# Fitting a helical minibinder to a Lactobacillus isochorismatase-like protein

This site posed a problem of mixed chemistry: aromatic and aliphatic side chains lay among histidines, amides and charged groups. A binder had to cover the greasy patches without burying polar atoms that had no partner. The target was an isochorismatase-like domain-containing protein from Lactobacillus, and the 90-residue binder met it with its first two helices.

Target sequence: MSADNLLLVVDVQEQAMHFSSKKKKLLERINRVIKKFEENNDPVIYVKQENLGDFSSKLKVESSAPVFTKNEPSPFTQTNFAQKVHDLNPKNVVVVGLMNHACVQATVKSALSRDYSVTLISDGYDSSIKPVANHYNHLLTKLGAHRLTTDEFLLVQ

Starting binder: GEAERRRFRRILEKLALLAVLAQEPTGNHSYNDAIRFLYDLERALKENGASQEAGLAVFRRFVREQSGGDPRVIGEYMSRAEAALAEVDN

A model of the two together, with the target as the first chain:
Amino acid sequence: MSADNLLLVVDVQEQAMHFSSKKKKLLERINRVIKKFEENNDPVIYVKQENLGDFSSKLKVESSAPVFTKNEPSPFTQTNFAQKVHDLNPKNVVVVGLMNHACVQATVKSALSRDYSVTLISDGYDSSIKPVANHYNHLLTKLGAHRLTTDEFLLVQ
Amino acid sequence: GEAERRRFRRILEKLALLAVLAQEPTGNHSYNDAIRFLYDLERALKENGASQEAGLAVFRRFVREQSGGDPRVIGEYMSRAEAALAEVDN
């Protein structure tokens, strides 16, 4: 039986967070989504970029959670990650994390190219620099992902 | 001071956008290189009182590295950076 939703928590690490001006609220929203997935017994996978430090100390990560480390923007370049997602066979891949111009965008593109439905939590990712975020938000909308705020997503769960 | 913090943020924002855009024509979207650039820029600005010249030096090095030293790409992005920073102090 496939999972309905899979949550990908991308690169929520200390060095990626350093330049974010809204990191406290971002982390609160991400943790709310994680908690909902856990309450629903829906799978959560964490992704780390090599050499960007530990997960933020405020990020909720259970000791048994699946964690994949990558050195490319998209985690789908890791065959073990791609196989894990394929085996879960989710109807919808939900993405939160950092940064919308880099790893979030690459993750969305990879998931869509593999024919997953993708939901972006629009206030659950960030680029730490506002002009960069503004420039790439348009591209994310054009990629074909569904966009919901944290509150909108949680309401329909 | 307050003016220096505002100048710091304005320089950071303008050069960060151009750095990301400079990576696009190379096809190299190295996330770690972009983060390293931001740390180098932060350090240079803090050490030099949010100096535009210090910021442009870090930015030029980044574009040189990302473009493999291509003088056309370096020239284009330095011109854009200088124009963008002309607005910061006034």

All structures and binding effects described here were computed, and nothing was measured. Each mutant was compared with the parent, meaning the best design up to that point.

## 1. L12P + Y31E + Y39D

L12P + Y31E + Y39D was predicted to bind far worse. In the parent, binder Leu12 lay against target Ile129, Tyr31 filled a pocket lined by target Gln49, Leu52, Met99, Ala102 and Cys103, and Tyr39 covered target His18 and Phe19. The mutant had no reliable pose. A proline in helix 1 and acids replacing the rings were all plausible liabilities.

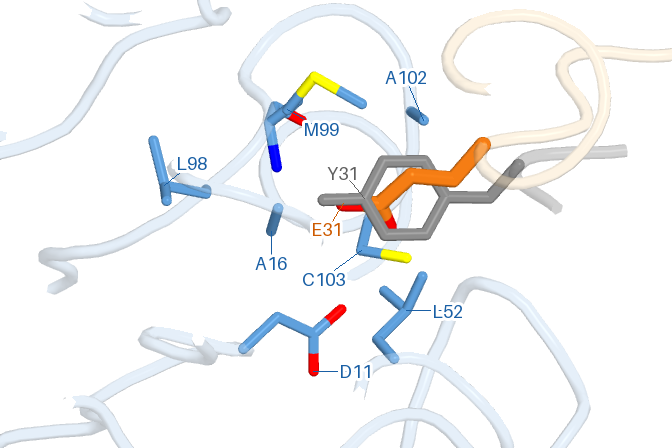
Y31E near target Leu52, Met99, Ala102 and Cys103, with the old side chain gray, the new one orange and target residues blue. Dashes in these pictures mark polar contacts in a single prediction; some don't hold up in repeat predictions, and the text doesn't count them.

## 2. Y31Q + A34Y + Y39F

The calculation favored Y31Q + A34Y + Y39F, which became the parent. On helix 2, Gln31 made more limited contact than the tyrosine had, resting on target Asn100 and Cys103. Tyr34 grazed target Asn100, Ile129 and Val132, where alanine had made no steady contact, and Phe39 still covered target His18 and Phe19. Binder Leu12 lost target Ile129, and binder Glu24 hydrogen-bonded to target His135 instead of Tyr136. No single edit could be credited.

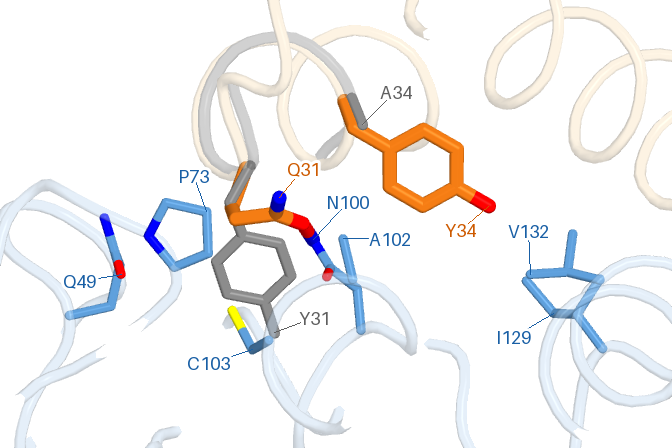
Y31Q and A34Y with target Asn100, Cys103, Ile129 and Val132.

## 3. Y77F + E82I

Y77F + E82I ranked lower. Both positions sat on helix 4, without steady target contact before or after. Elsewhere, binder Gln31 and Glu24 gained hydrogen bonds, while Leu17 lost target Pro131 and His135, and Asn32 lost its bond to target Gln49. Any effect was presumably indirect, and the contacts did not reveal its cause.

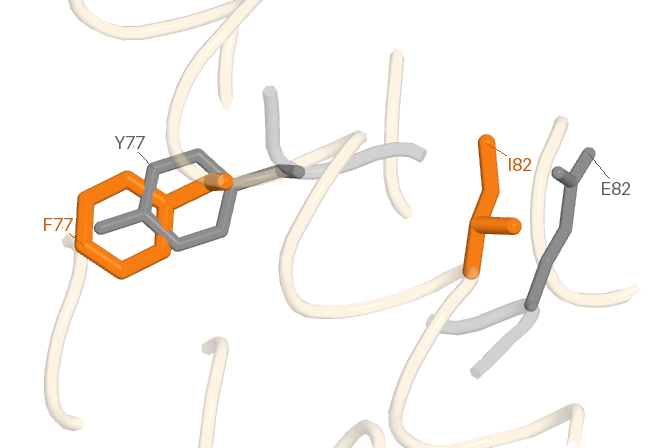
Y77F and E82I, with no target residue close enough to draw.

## 4. R9E + Q31W + E42M

R9E + Q31W + E42M underperformed badly in silico and could not be placed with confidence. Binder Arg9 had hydrogen-bonded to the backbone of target Ser128, and Glu42 to target His18. Glutamate and methionine were poor substitutes in those roles, and tryptophan may have crowded the pocket around target Cys103.

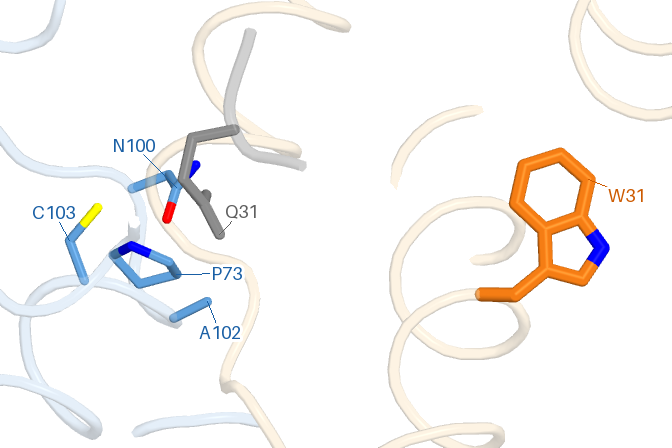
Q31W laid onto the parent's pose, near target Pro73, Asn100, Ala102 and Cys103.

## 5. R9I + L38F + E42L

With R9I + L38F + E42L, the design ranked far lower, and its pose changed. Binder Ile9 touched target Phe19 instead of bonding to Ser128, Phe38 moved from target Phe19 to Met99, His101 and Ala102, and Leu42 had no steady partner. Losing directional hydrogen bonds may have let the helices settle elsewhere.

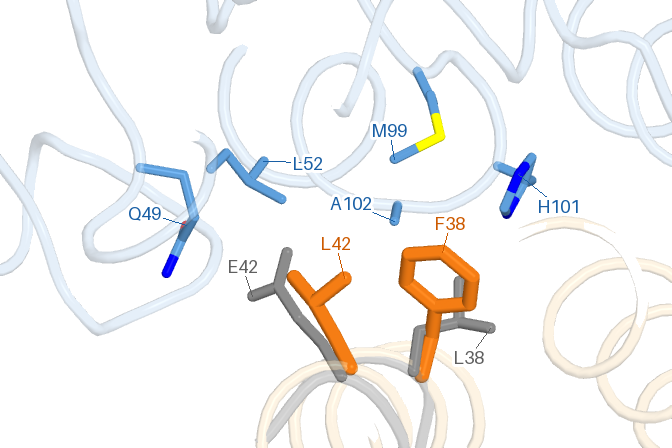
L38F and E42L, with the old binder laid onto the new pose, near target Met99, His101 and Ala102.

## 6. E13D + A16R + L38G

The calculation disfavored E13D + A16R + L38G. The shorter Asp13 no longer reached target Pro131, Arg16 lay on target Phe19 whereas alanine had met Ile129, and Gly38 only brushed target Phe19. Binder Leu17 shifted from target Pro131, Val132 and His135 to Ile129. New hydrogen bonds from binder Glu24 and Gln31 apparently did not repay the disturbed packing.

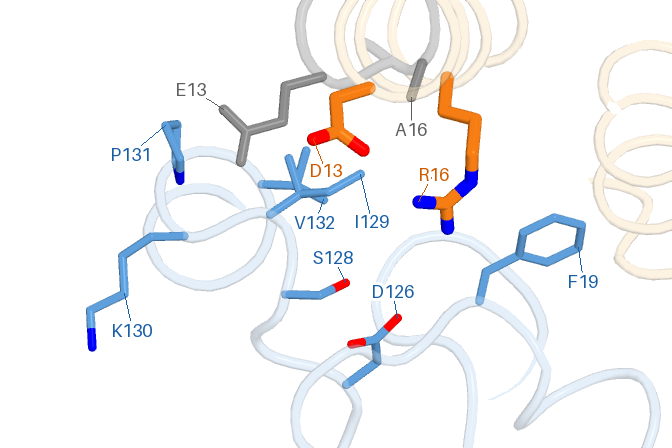
A16R and E13D with target Phe19, Ile129, Pro131 and Val132.

## 7. E13Q + A16V + E24Q

Predicted binding was much worse for E13Q + A16V + E24Q, which yielded no trustworthy pose. Binder Glu13 had rested on target Pro131, Ala16 on Ile129, and Glu24 had bonded to His135. The amides kept the acids' shape but removed their charge, while branched valine may have been awkward in a snug helical position.

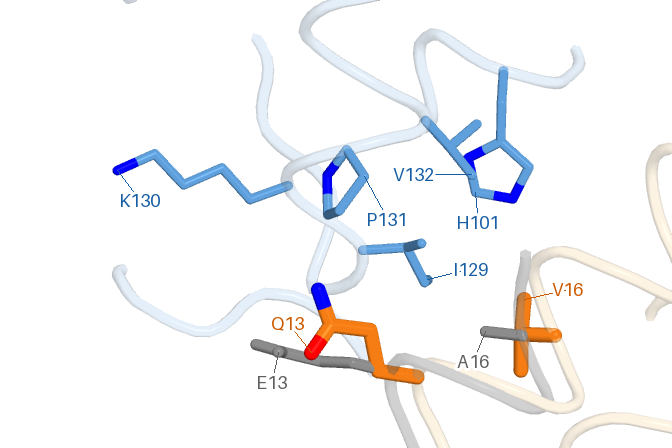
E13Q and A16V near target Ile129, Lys130, Pro131 and Val132.

## 8. L17F + L38I

L17F + L38I ranked far below the parent and adopted a different pose. Binder Leu17 had nestled among target Pro131, Val132 and His135, but Phe17 found no steady contact. Position 38 left target Phe19 for His101 and Ala102. Both edits stayed hydrophobic, suggesting that shape mattered at one or both positions.

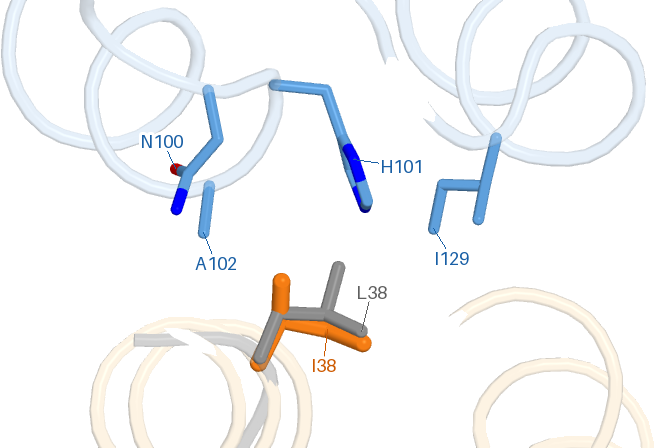
L38I, with the old binder laid onto the new pose, near target Asn100, His101, Ala102 and Ile129.

## 9. A22V + Q31L + N32S

A22V + Q31L + N32S was predicted to bind worse. Binder position 22 stayed off the interface, and Leu31 kept target Cys103 while trading Asn100 for Leu52. Binder Asn32 had hydrogen-bonded to target Gln49 and the Glu50 backbone, whereas serine only skimmed that region, probably because it was too short.

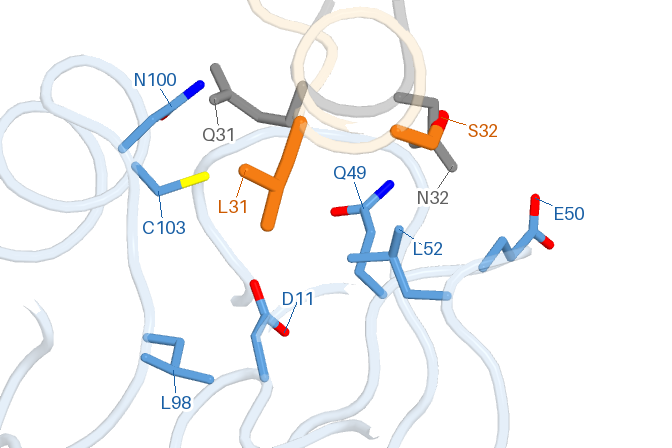
Q31L and N32S with target Gln49, Glu50, Leu52 and Cys103.

## 10. F39Y + E42Q

In silico, F39Y + E42Q underperformed the parent. Binder Tyr39 still covered target His18 and Phe19, and Gln42 kept both the bond to target His18 and the contact with Phe19. These unchanged contacts did not explain the drop, although the lost charge or added hydroxyl could have mattered.

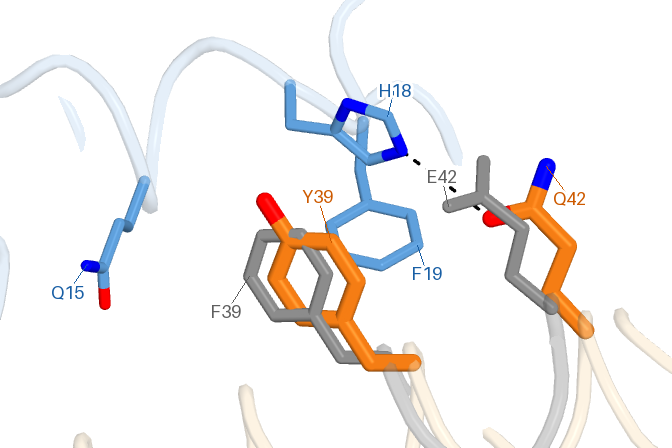
F39Y and E42Q with target Gln15, His18 and Phe19.

## 11. E13T + Q31V + N32S

E13T + Q31V + N32S was disfavored by the calculation. Binder Thr13 left target Pro131 and barely reached Ile129, Val31 touched target Gln49 and Cys103, and Ser32 again lacked the asparagine's hydrogen bonds. Binder Leu17 and Val20 also lost packing on the target's Pro131–His135 stretch. The shorter side chains seemed to loosen both helices.

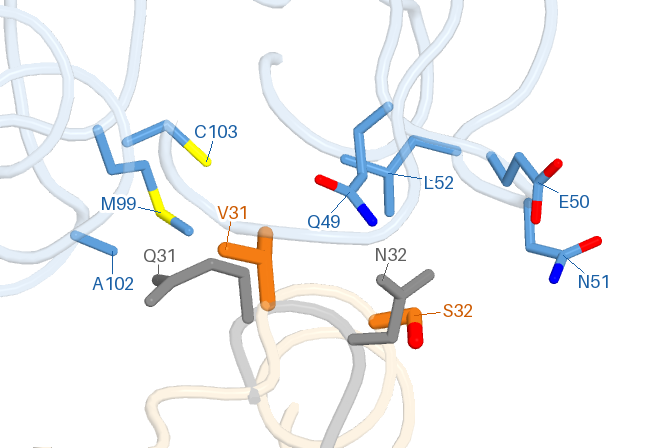
Q31V and N32S with target Gln49, Glu50, Asn51 and Cys103.

## 12. L17F + E24V + E42K

The ranking fell steeply with L17F + E24V + E42K, and no dependable pose emerged. Phenylalanine again replaced the leucine facing target Pro131, Val132 and His135. The other edits removed the glutamates bonded to target His135 and His18, one by charge reversal, so both ends of the interface may have suffered.

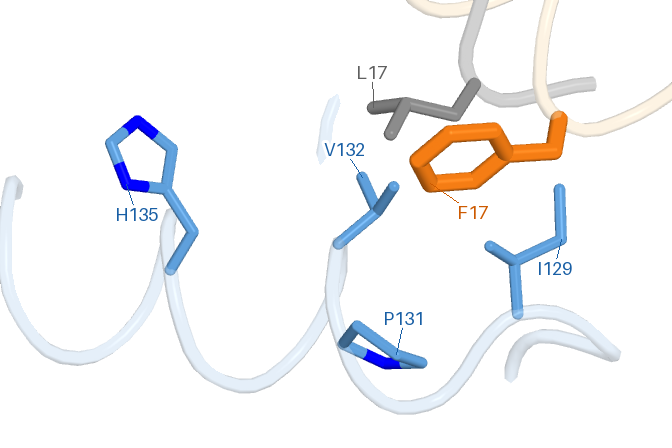
L17F with target Ile129, Pro131, Val132 and His135.

## 13. Q31Y + Y34G

Q31Y + Y34G ranked lower than the parent. Binder Tyr31 recovered its original pocket contacts, including target Leu52 and Met99, while Gly34 lost the tyrosine's light touch on the target. Binder Leu12 regained target Ile129, and Glu24 bonded to target Tyr136 again. Restored contacts were thus not enough, though glycine may also have weakened helix 2.

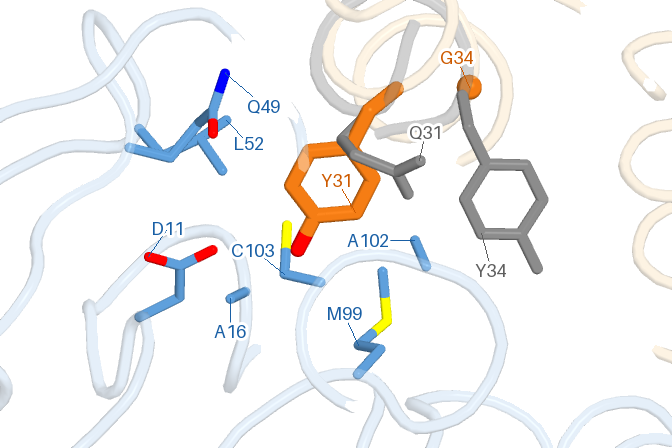
Q31Y and Y34G with target Gln49, Leu52, Met99, Ala102 and Cys103.

## 14. L17E + Y34I + E42M

Far worse binding was predicted for L17E + Y34I + E42M, whose placement was uncertain. Glu17 put a charge where leucine had covered target Pro131 and Val132, probably a costly burial. Ile34 removed the ring near target Ile129, and Met42 could not replace the acid's bond to target His18.

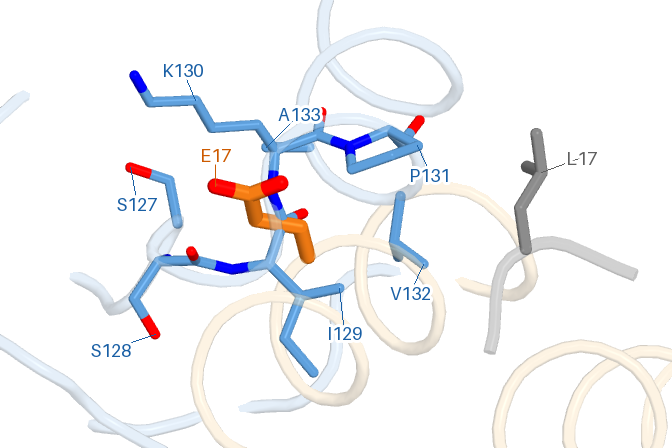
L17E laid onto the parent's pose, near target Ile129, Lys130, Pro131 and Val132.

## 15. L21A + E24R + Y34F

The calculation strongly disfavored L21A + E24R + Y34F. Binder Leu21 had leaned on target His135 and Glu24 had bonded to it, but neither replacement held a steady contact. Phe34 settled on target Met99 and His101, and binder Gln31 gained hydrogen bonds. These gains apparently could not offset releasing His135, along with the loss of binder Leu17's contact with target Pro131 and Asn32's bond to target Gln49.

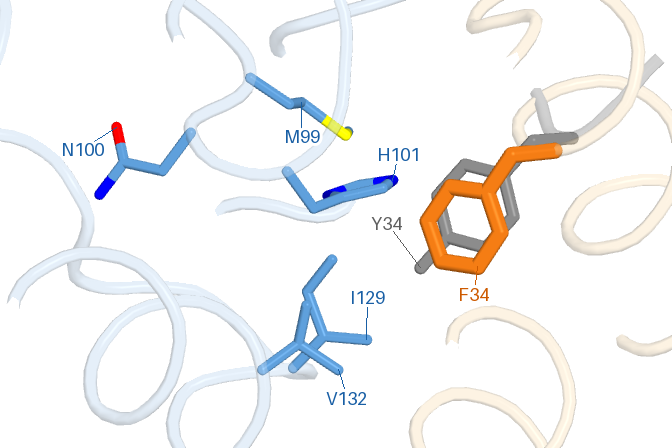
Y34F with target Met99, Asn100, His101, Ile129 and Val132.

## 16. L12F + H29E

L12F + H29E outperformed the parent in silico by a wide margin and replaced it. Binder Leu12 had only grazed target Phe19, whereas Phe12 packed against both Phe19 and Ile129, suggesting that the larger ring bridged these hydrophobic patches. In the binder's loop, Glu29 brushed target Pro73 as histidine had, and also Ala102. In this design, binder Gln31 hydrogen-bonded to target Asp11 and Lys70. The ring offered the readier explanation, but neither edit was tested alone.

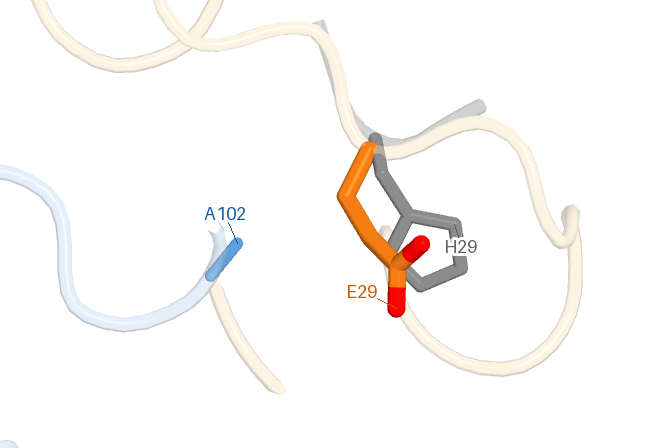
H29E near target Ala102.

## 17. F12E + V20F + E42I

F12E + V20F + E42I was predicted to bind much worse and gave no convincing pose. Glu12 replaced the ring between target Phe19 and Ile129 with a charge. Phe20 may have been too large for valine's place against target Val132 and Tyr136, and Ile42 could not bond to target His18.

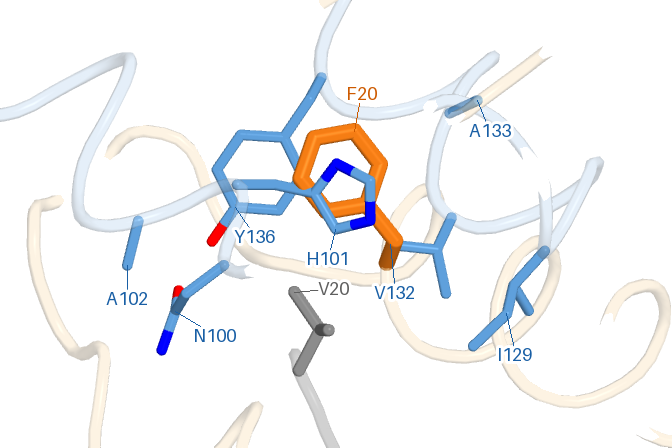
V20F laid onto the parent's pose, near target His101, Val132 and Tyr136.

## 18. E29Y + Q31Y

E29Y + Q31Y ranked far lower. Binder Tyr29 only skimmed target Pro73. Tyr31 packed into the familiar pocket but lacked glutamine's hydrogen bonds to target Asp11 and Lys70, and binder Glu24 lost its packing on target His135. Binder Val20, Tyr34 and Ile35 gained contacts, yet leaving the pocket's charged groups without their partner may have cost more.

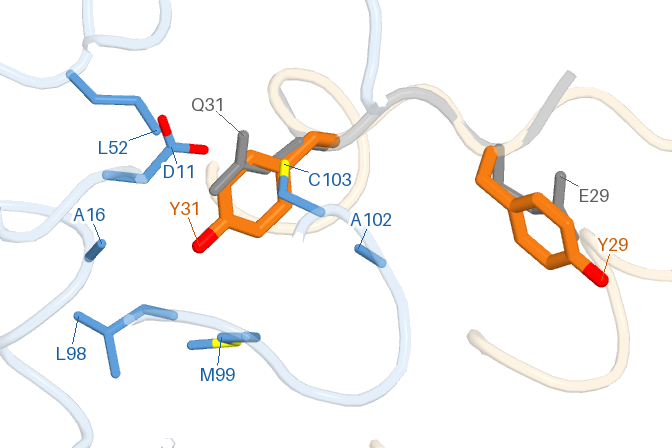
Q31Y and E29Y with target Asp11, Leu52, Met99, Ala102 and Cys103.

## What the target wants

The best design was mutant 16, carrying L12F + H29E + Y31Q + A34Y + Y39F. It ranked far above the start, with a confidently predicted interface.

Final binder: GEAERRRFRRIFEKLALLAVLAQEPTGNESQNDYIRFLFDLERALKENGASQEAGLAVFRRFVREQSGGDPRVIGEYMSRAEAALAEVDN

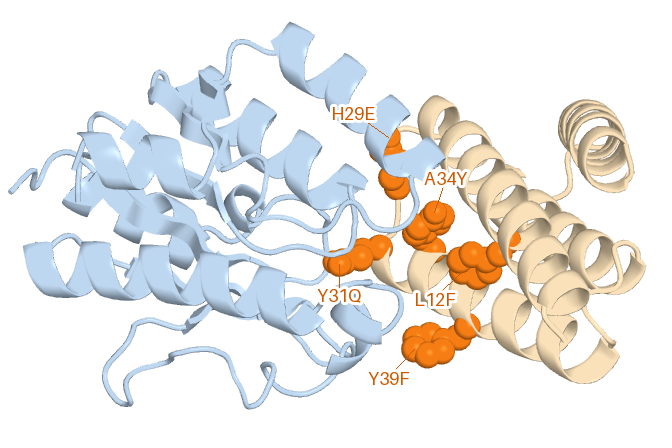
The final complex, with the target pale blue, the binder pale orange and side chains that differ from the start as orange spheres.

On binder helix 1, the predictions favored an aromatic ring at 12 spanning target Phe19 and Ile129. Compact Ala16, Leu17 and Val20 fitted the target surface from Ile129 to Tyr136, with Glu13 against target Pro131 and Leu21 and Glu24 holding target His135.

On helix 2, they favored amides at 31 and 32: glutamine for target Asp11 and Lys70, and asparagine for target Gln49 and the Glu50 backbone. Binder Ile35 covered target Leu52, while Leu38, Phe39 and Glu42 gathered around target Phe19, with the acid bonded to target His18. Binder Glu29 and Tyr34 came with improvements, but their own roles remained unclear.

The calculations argued against charge at 12 or 17, extra bulk at 16, 17 or 20, reshaping Leu38, shortening Asn32, and replacing Gln31, Glu24 or Glu42. Since edits always came in groups, these were patterns across mutants, and no individual effect was established.